# Changing a minibinder against thiamine-monophosphate kinase

The target is thiamine-monophosphate kinase from Gammaproteobacteria.

Target sequence: MQRHLLPLSSEFDIISQYFTFSTVGENGLGVGDDAAIFEAIPGTSNEQAPALHAPRIVAACDTLLSGVHFPADASGGDVAHRSLAVNLSDFAAMGAQPQWLLLSLCLPDNNQQWLQQFSACLSALCADFDLRLIGGDTTRGPLAVTFTVLGALPAFAGVTGYLARSGASAGEDLWLSGSLGAAAAWLALHSGQLPAGTNLSIDSAALSELRQHFYSPTPRLALGQGLLGTASSAIDISDGLLADASHLAKSSCVSLQINGDSLPCHAVLTEYASSNAVRAWMLAGGDDYELLFTAPAEARERVQQVAHQAQVPVSRIGCVVADSSANRVELRGDGWHWPERTGYRHF

Starting binder sequence: MEKTIKKGEDEATVFELRDKLSVLLFFKGKGFIPFINMTAEQAKIAVEYADAFANSGKFTEEQRELIREAFEELEKFAEELEKKLKEK

A model of the two together, with the target as the first chain:
Amino acid sequence: MQRHLLPLSSEFDIISQYFTFSTVGENGLGVGDDAAIFEAIPGTSNEQAPALHAPRIVAACDTLLSGVHFPADASGGDVAHRSLAVNLSDFAAMGAQPQWLLLSLCLPDNNQQWLQQFSACLSALCADFDLRLIGGDTTRGPLAVTFTVLGALPAFAGVTGYLARSGASAGEDLWLSGSLGAAAAWLALHSGQLPAGTNLSIDSAALSELRQHFYSPTPRLALGQGLLGTASSAIDISDGLLADASHLAKSSCVSLQINGDSLPCHAVLTEYASSNAVRAWMLAGGDDYELLFTAPAEARERVQQVAHQAQVPVSRIGCVVADSSANRVELRGDGWHWPERTGYRHF
Amino acid sequence: MEKTIKKGEDEATVFELRDKLSVLLFFKGKGFIPFINMTAEQAKIAVEYADAFANSGKFTEEQRELIREAFEELEKFAEELEKKLKEK
């Protein structure tokens, strides 16, 4: 008899309810973070020789579905780029270096032109990121792309590190990389699904820039690695700023204050930054794949130096405060409103 | 405490944050190589492996020297951190 659970309202609730029956060991991360971390050789801790450590494996897995995660008319190249970049963003949020990937590809037909575009783009990306496609599966069915990305955390003198969604402390700064809203804006313009009263005049060059953010987001791998030792927690922005901030706050047992006027708007949208549509896209539109992270206030100059070296702008958008069980994320600023939806949900 | 060592476009930052020590190497073209959140004892162990690490990769001699200098500073920071913690 299936149990009826009234609060099960998201894919996160499904995972926590049904798929938490295993552990990955004392020094790993399992279900509930951006990636899993586990020992390459189980049970290799040796109290007689504690300097002997096996490397740990970071693993992340995401599935993208035609008509759900990308428009059905997307080219093979666009699908390859978007599907890989989304998976690599999980690694960026952990501060990890991806090394290998597996591809599970579900195809409705043998469209050779589409497959040539897909494979050519994937091959170029693998060369660019020094990734190796080491296996996978191809089956018939609706178009779906699943990448499983793997990397090793090196064991140097027994000390390795990663970023997690947990670890934020009251008094810390809240930081965001890059800008918000471009991917959501493109999708809304492309689909013709603009909120009522929205009046945007976007030329074809600007529309192409927005499109690039949707299909070709830049995974923040260098920034994530450079933040190791400095950032106390991190998450990538996938479902929307407010939704992903709520995940970080919950995992860290803190509350976050976000200053709306400090949020980085994409340059193409800046002329319209006060419009309700643009603000809703920035807060809840999703698909930005920037890093949201916390760091001690004493580390502000180091955060900026790391960002310069990674060639990624960062903005201080708020702060960490003591946990308030009633409201984990507070949005501040005149004209900034909670949107009707705060992020993407499957269920 | 913090020290940055620069050699051309490459650099290393050795720092202490919340009683933990880190070395963050940055090589133009390779990116970041982090060694983070070490206790003073762990930092001293890491210093013992510095030459092996410097010789294990495709580093230029200038980059190897940067690595060695960074881990020499880490050892000094470890001694300073131990002194700081004993005064508490």

All structures and binding outcomes here are computer predictions, and none has been measured.

## L24I/I45Q

Q: How does the starting binder respond to L24I in its third strand and I45Q in its first helix?

A: It ranks lower. L24 rests against target G226, whereas I24 only grazes target L228 and R302, and binder E2 loses its salt bridge to R302. Position 45 just brushes target A157 either way. Isoleucine branches closer to the backbone than leucine and may fit less well here, though I45Q could also contribute. The starting design remains the running best.

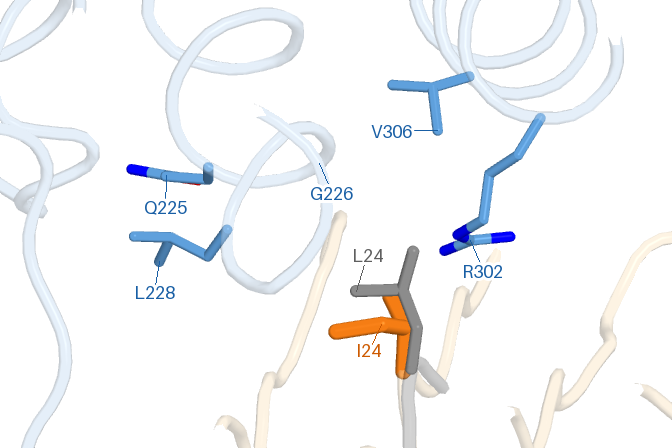
L24I near target G226, L228 and R302, with the old side chain gray, the new one orange and target residues blue. These views use one predicted model apiece and draw its polar contacts as dashes; the description keeps to bonds found in a majority of the models.

## P34K/Q42K

Q: What happens with lysines in the fourth strand and first helix, P34K/Q42K?

A: The design comes out far behind in the prediction, and both changes are dropped. P34 had touched target L228, and Q42 target V159. The new binder cannot be placed reliably, so its contacts are unknown. Charged side chains may be poor partners for these two nonpolar residues.

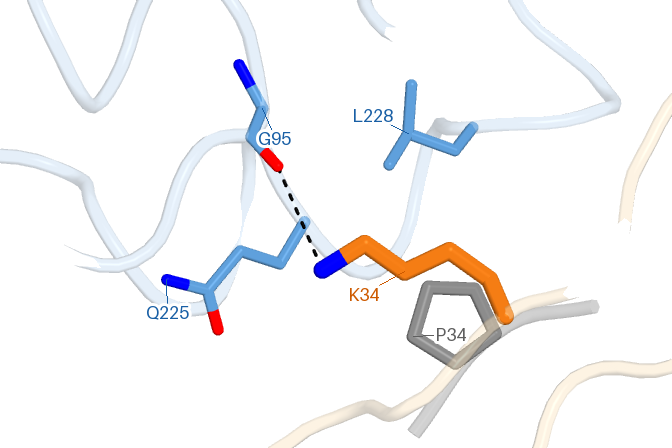
P34K with target G95, Q225 and L228.

## M38Q

Q: What does M38Q, in the fourth strand, do on its own?

A: It is predicted to be harmless, with no clear gain, and is not kept. M38 lies against target V159, which the more polar glutamine scarcely reaches. This suggests that the methionine contact adds little.

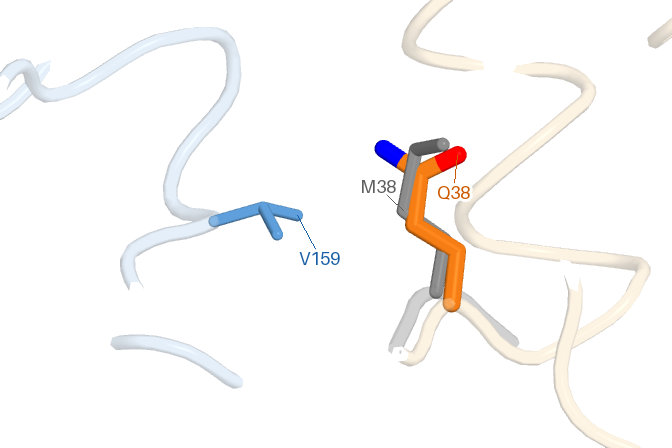
M38Q beside target V159.

## F26N/P34I

Q: How does F26N in the third strand fare alongside P34I?

A: The pair is computed to be strongly unfavorable and is left behind. F26 had leaned on target Q309 and P34 on target L228, but the new design has no trustworthy placement. Asparagine removes a broad aromatic face, and isoleucine replaces proline's rigid ring. Either loss could be responsible.

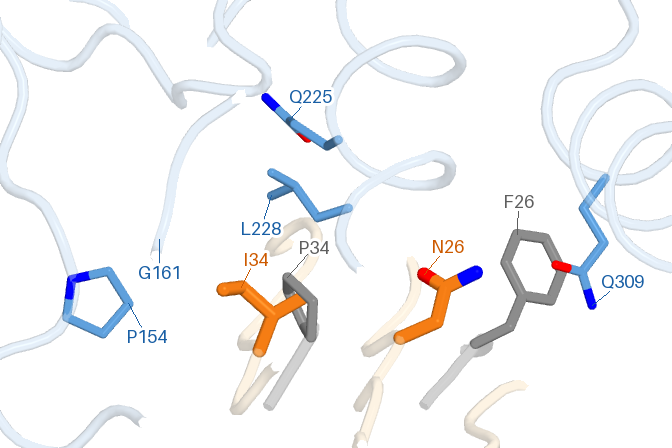
P34I and F26N with target residues including Q225, L228 and Q309.

## E11L/Y49T

Q: What follows from E11L in the second strand and Y49T in the first helix?

A: The design ranks about level with the running best, which stays in place. E11 hydrogen-bonds to target Q305 and Q309, while L11 simply rests against Q309. The short T49 gives up tyrosine's contact with target F156 and finds no lasting partner. These interactions may be dispensable, or the two changes may offset each other.

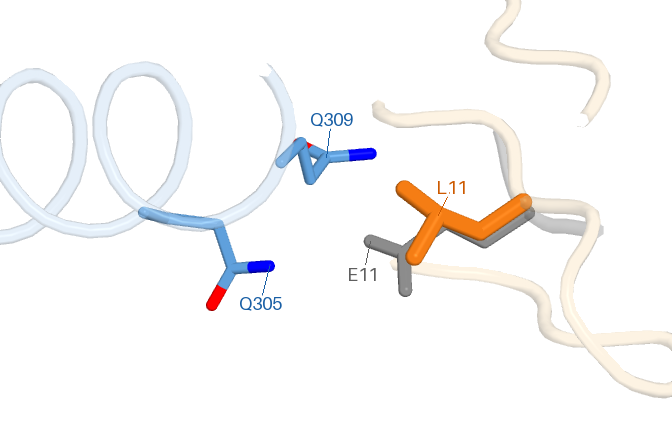
E11L with target Q305 and Q309.

## F26W/I36V

Q: How does the binder do with a larger ring in the third strand and a smaller side chain in the fourth, F26W/I36V?

A: It is predicted to bind more tightly and becomes the running best. W26 meets target Q309, as F26 did. V36 keeps target L228 and G229 but no longer reaches G161. Tryptophan may cover the glutamine more fully, or valine may sit more easily against the target's loops. The pair does not reveal which matters.

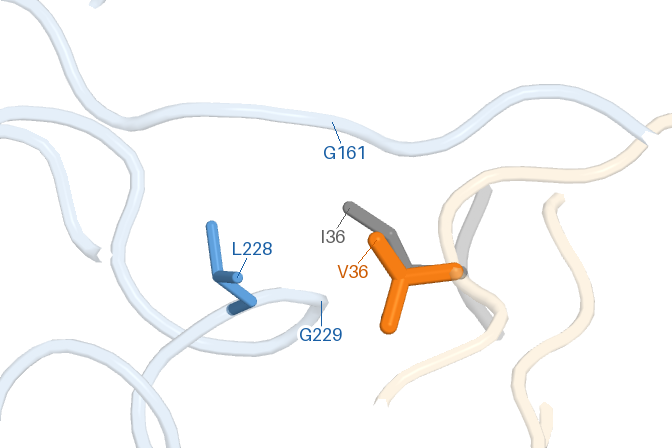
I36V with target G161, L228 and G229.

## F15L/P34Y

Q: What comes of F15L in the second strand together with P34Y?

A: The design ranks far lower, and neither change is kept. L15 retains target R302 but loses the G229 contact that F15 made. Y34 still touches target L228 and adds a hydrogen bond to the backbone of target G161, which binder V36 now also reaches. Meanwhile, binder L24 leaves G226, and binder F32 leaves A222 and Q309. The bulky tyrosine may shift the sheet, gaining a bond at the expense of nearby packing, although the smaller L15 could share the blame.

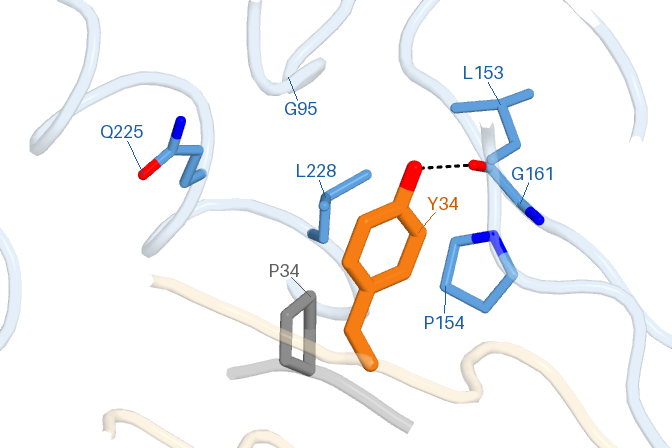
P34Y with target residues including G161, Q225 and L228.

## L24Y/A46I

Q: How do two larger side chains, L24Y and the first helix's A46I, affect the prediction?

A: They come out behind, so the running best stands. In place of leucine's packing against target G226, Y24 hydrogen-bonds to target T230 and the backbones of G226 and L228, and touches R302. I46 presses against target A157 and V159, where alanine only skimmed A157. Elsewhere, binder E11 loses its hydrogen bond to Q309, binder T13 parts from R302, and binder F32 from A222. The added bulk may disturb more than it supplies.

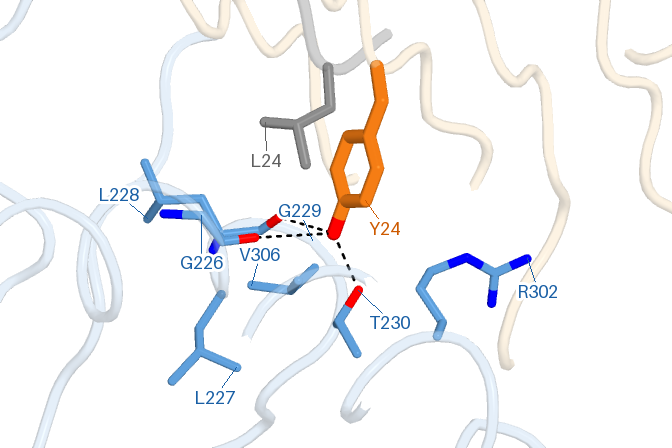
L24Y with target residues including G226, L228, T230 and R302.

## L24F/Y49M

Q: What is the effect of L24F combined with Y49M?

A: The binder is predicted to bind much more weakly, and the pair is discarded. F24 spreads beyond target G226 to Q225 and L228. M49 keeps target F156 but loses tyrosine's contact with target A51. Binder R18 gains a salt bridge to E298, while binder T13 loses R302 and binder F53 loses F156. Glycine lets a partner approach the target's helix closely, so a ring at 24 may be too large, but its effect is not separated from that of Y49M.

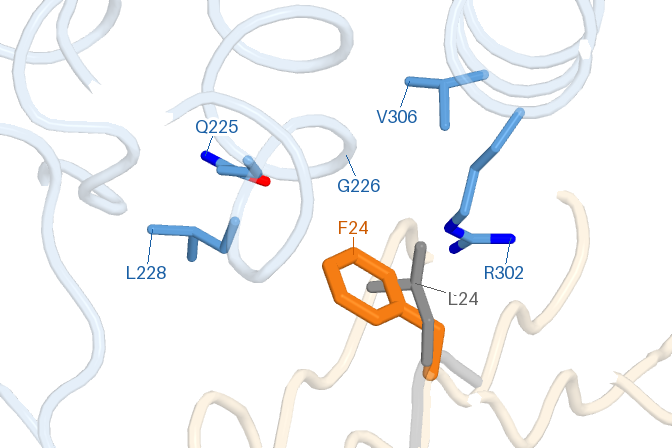
L24F with target residues including Q225, G226 and L228.

## P34K/F35Y

Q: How do the neighboring fourth-strand changes P34K/F35Y fare?

A: They are predicted to be very harmful and are not carried forward. K34 still meets target L228, and Y35 still meets target F156. The losses lie elsewhere in the binder: T13 separates from R302, F32 from Q309 and F53 from F156. Lysine, isoleucine and tyrosine at 34 have each appeared in designs that fall far behind. That suggests proline's compact, rigid shape matters, though a second change always accompanies its removal.

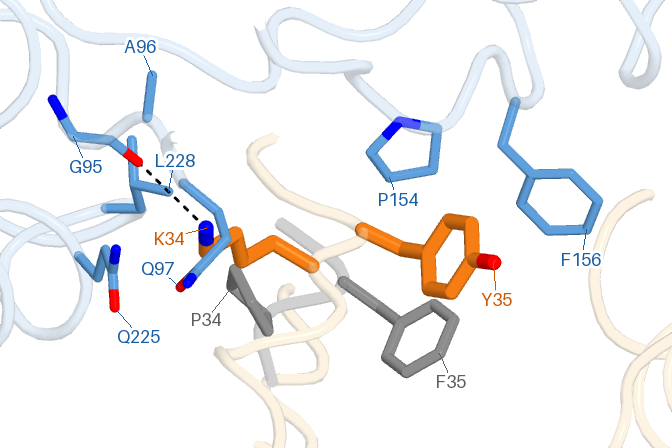
P34K and F35Y with target residues including F156, Q225 and L228.

## F35I

Q: What does F35I do by itself?

A: It ranks higher and joins the running best. Both side chains touch target F156, so the contacts alone do not explain the gain. Isoleucine is still nonpolar, is smaller and is well suited to a strand, so it may leave more room for F156 or steady the binder's sheet. As the only change, it earns the credit.

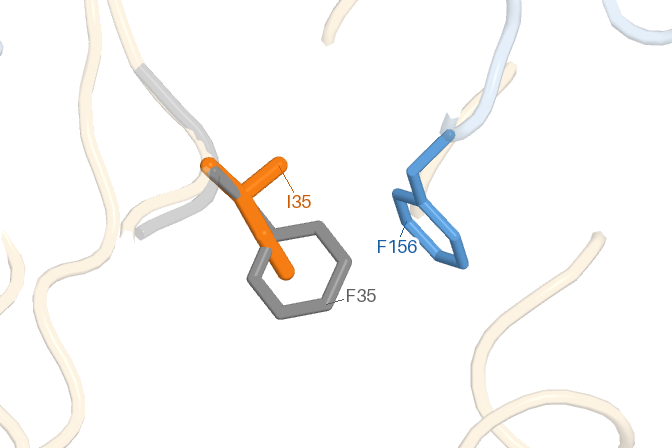
F35I beside target F156.

## V36I/F53M

Q: What happens when V36I restores the starting residue and F53M alters the first helix?

A: The combination is computed to be unfavorable, so V36 and F53 stay. I36 regains target G161 while keeping L228 and G229, and M53 touches target F156 as F53 did. The result fits a preference for valine at 36, but flexible methionine may equally be a poorer partner for F156 than an aromatic ring.

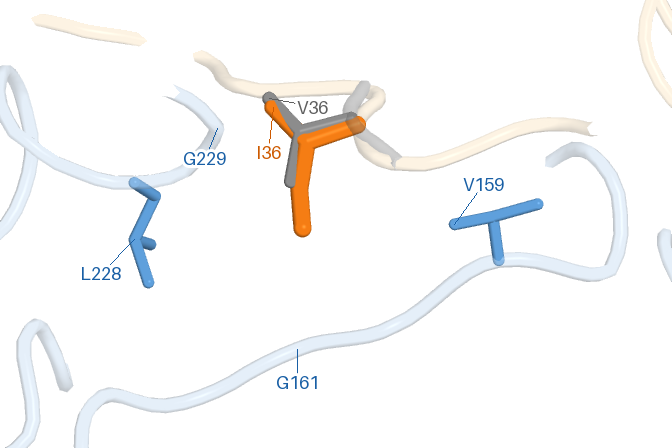
V36I with target V159, G161, L228 and G229.

## E11T/Y49E

Q: How does the binder fare with E11T/Y49E?

A: It comes out ahead in the prediction and takes over as the running best. The shorter T11 preserves the hydrogen bond to target Q309. E49 gives up target A51 but stays against F156, and now also touches A157 and hydrogen-bonds to its backbone. Glutamate seems to suit this loop, offering a carbon stem to the ring and an acceptor to the backbone. Threonine's liking for strands may also help, and neither change is tested alone.

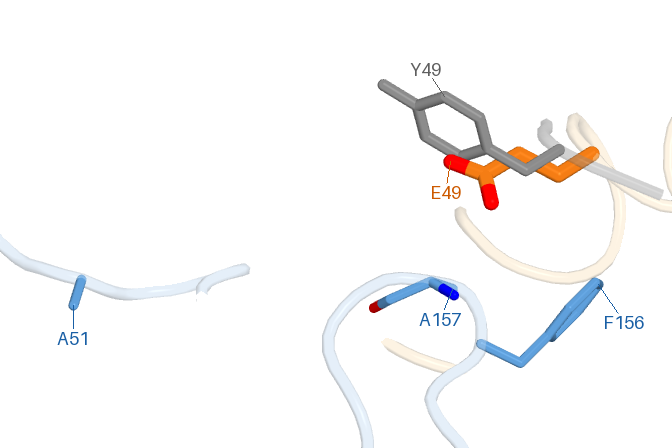
Y49E with target A51, F156 and A157.

## L24F/W26Q

Q: What results from changing two third-strand positions, L24F/W26Q?

A: The design ranks far lower, leaving the running best unchanged. F24 adds target Q225 to its G226 contact, but Q26 loses tryptophan's hold on target Q309 and settles on nothing else. Binder T11 also loses its hydrogen bond to Q309, and binder F32 leaves A222. Binder L17 gains A299, while binder R18 gains a salt bridge to E298 and loses packing against E172. Crowding at 24 and the missing ring at 26 are both plausible causes.

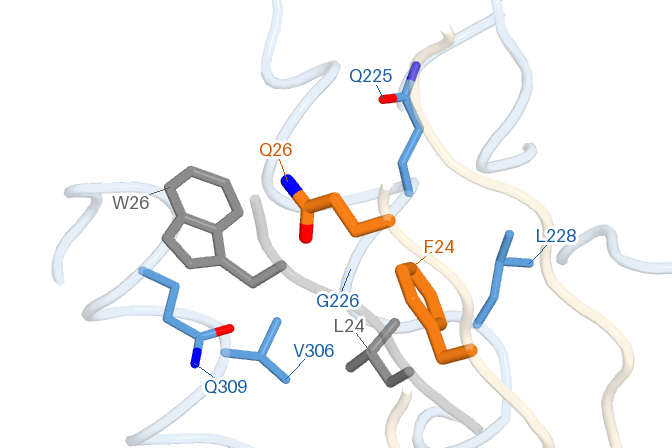
L24F and W26Q with target residues including Q225, G226 and Q309.

## The final design

The best design carries E11T/F26W/F35I/I36V/Y49E. It ranks far higher than the start, and its interface is predicted with confidence.

Final binder sequence: MEKTIKKGEDTATVFELRDKLSVLLWFKGKGFIPIVNMTAEQAKIAVEEADAFANSGKFTEEQRELIREAFEELEKFAEELEKKLKEK

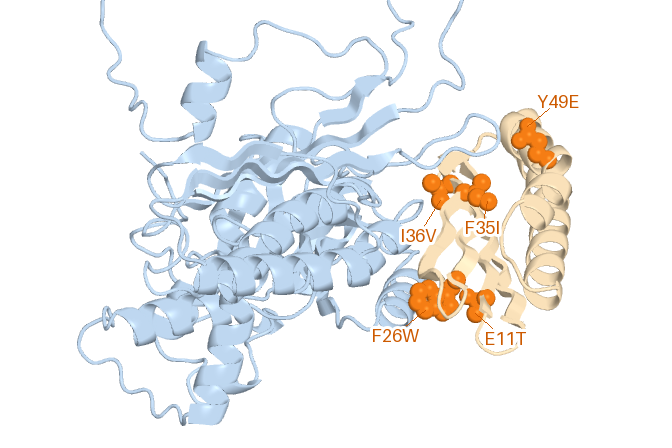
The whole final complex, with the target pale blue, the binder pale orange and side chains that differ from the start as orange spheres.

## What this target wants from a binder

The predictions favor a closely fitted, largely nonpolar sheet over target A222, Q225, G226, L228 and G229. The binder supplies leucine at 24, aromatic rings at 15 and 32, proline at 34 and a small branched valine at 36. Target Q309 is best served by an aromatic at binder position 26 and a hydrogen bond from T11.

Around target F156, the predictions favor isoleucine over phenylalanine at binder position 35, supported by A46, F53 and F71, with E49 reaching the backbone of target A157. Binder M38 appears more forgiving. Salt bridges from binder E2 to target R302 and from binder R18 to target E172 persist, as does L17 against target P296 and E298, although these binder positions are never varied.

The changes to avoid, judging from paired changes only, are replacing P34, putting a ring or isoleucine at 24, and putting a polar amide at 26. Extra contacts or hydrogen bonds do not ensure a better prediction when the surrounding fit is lost.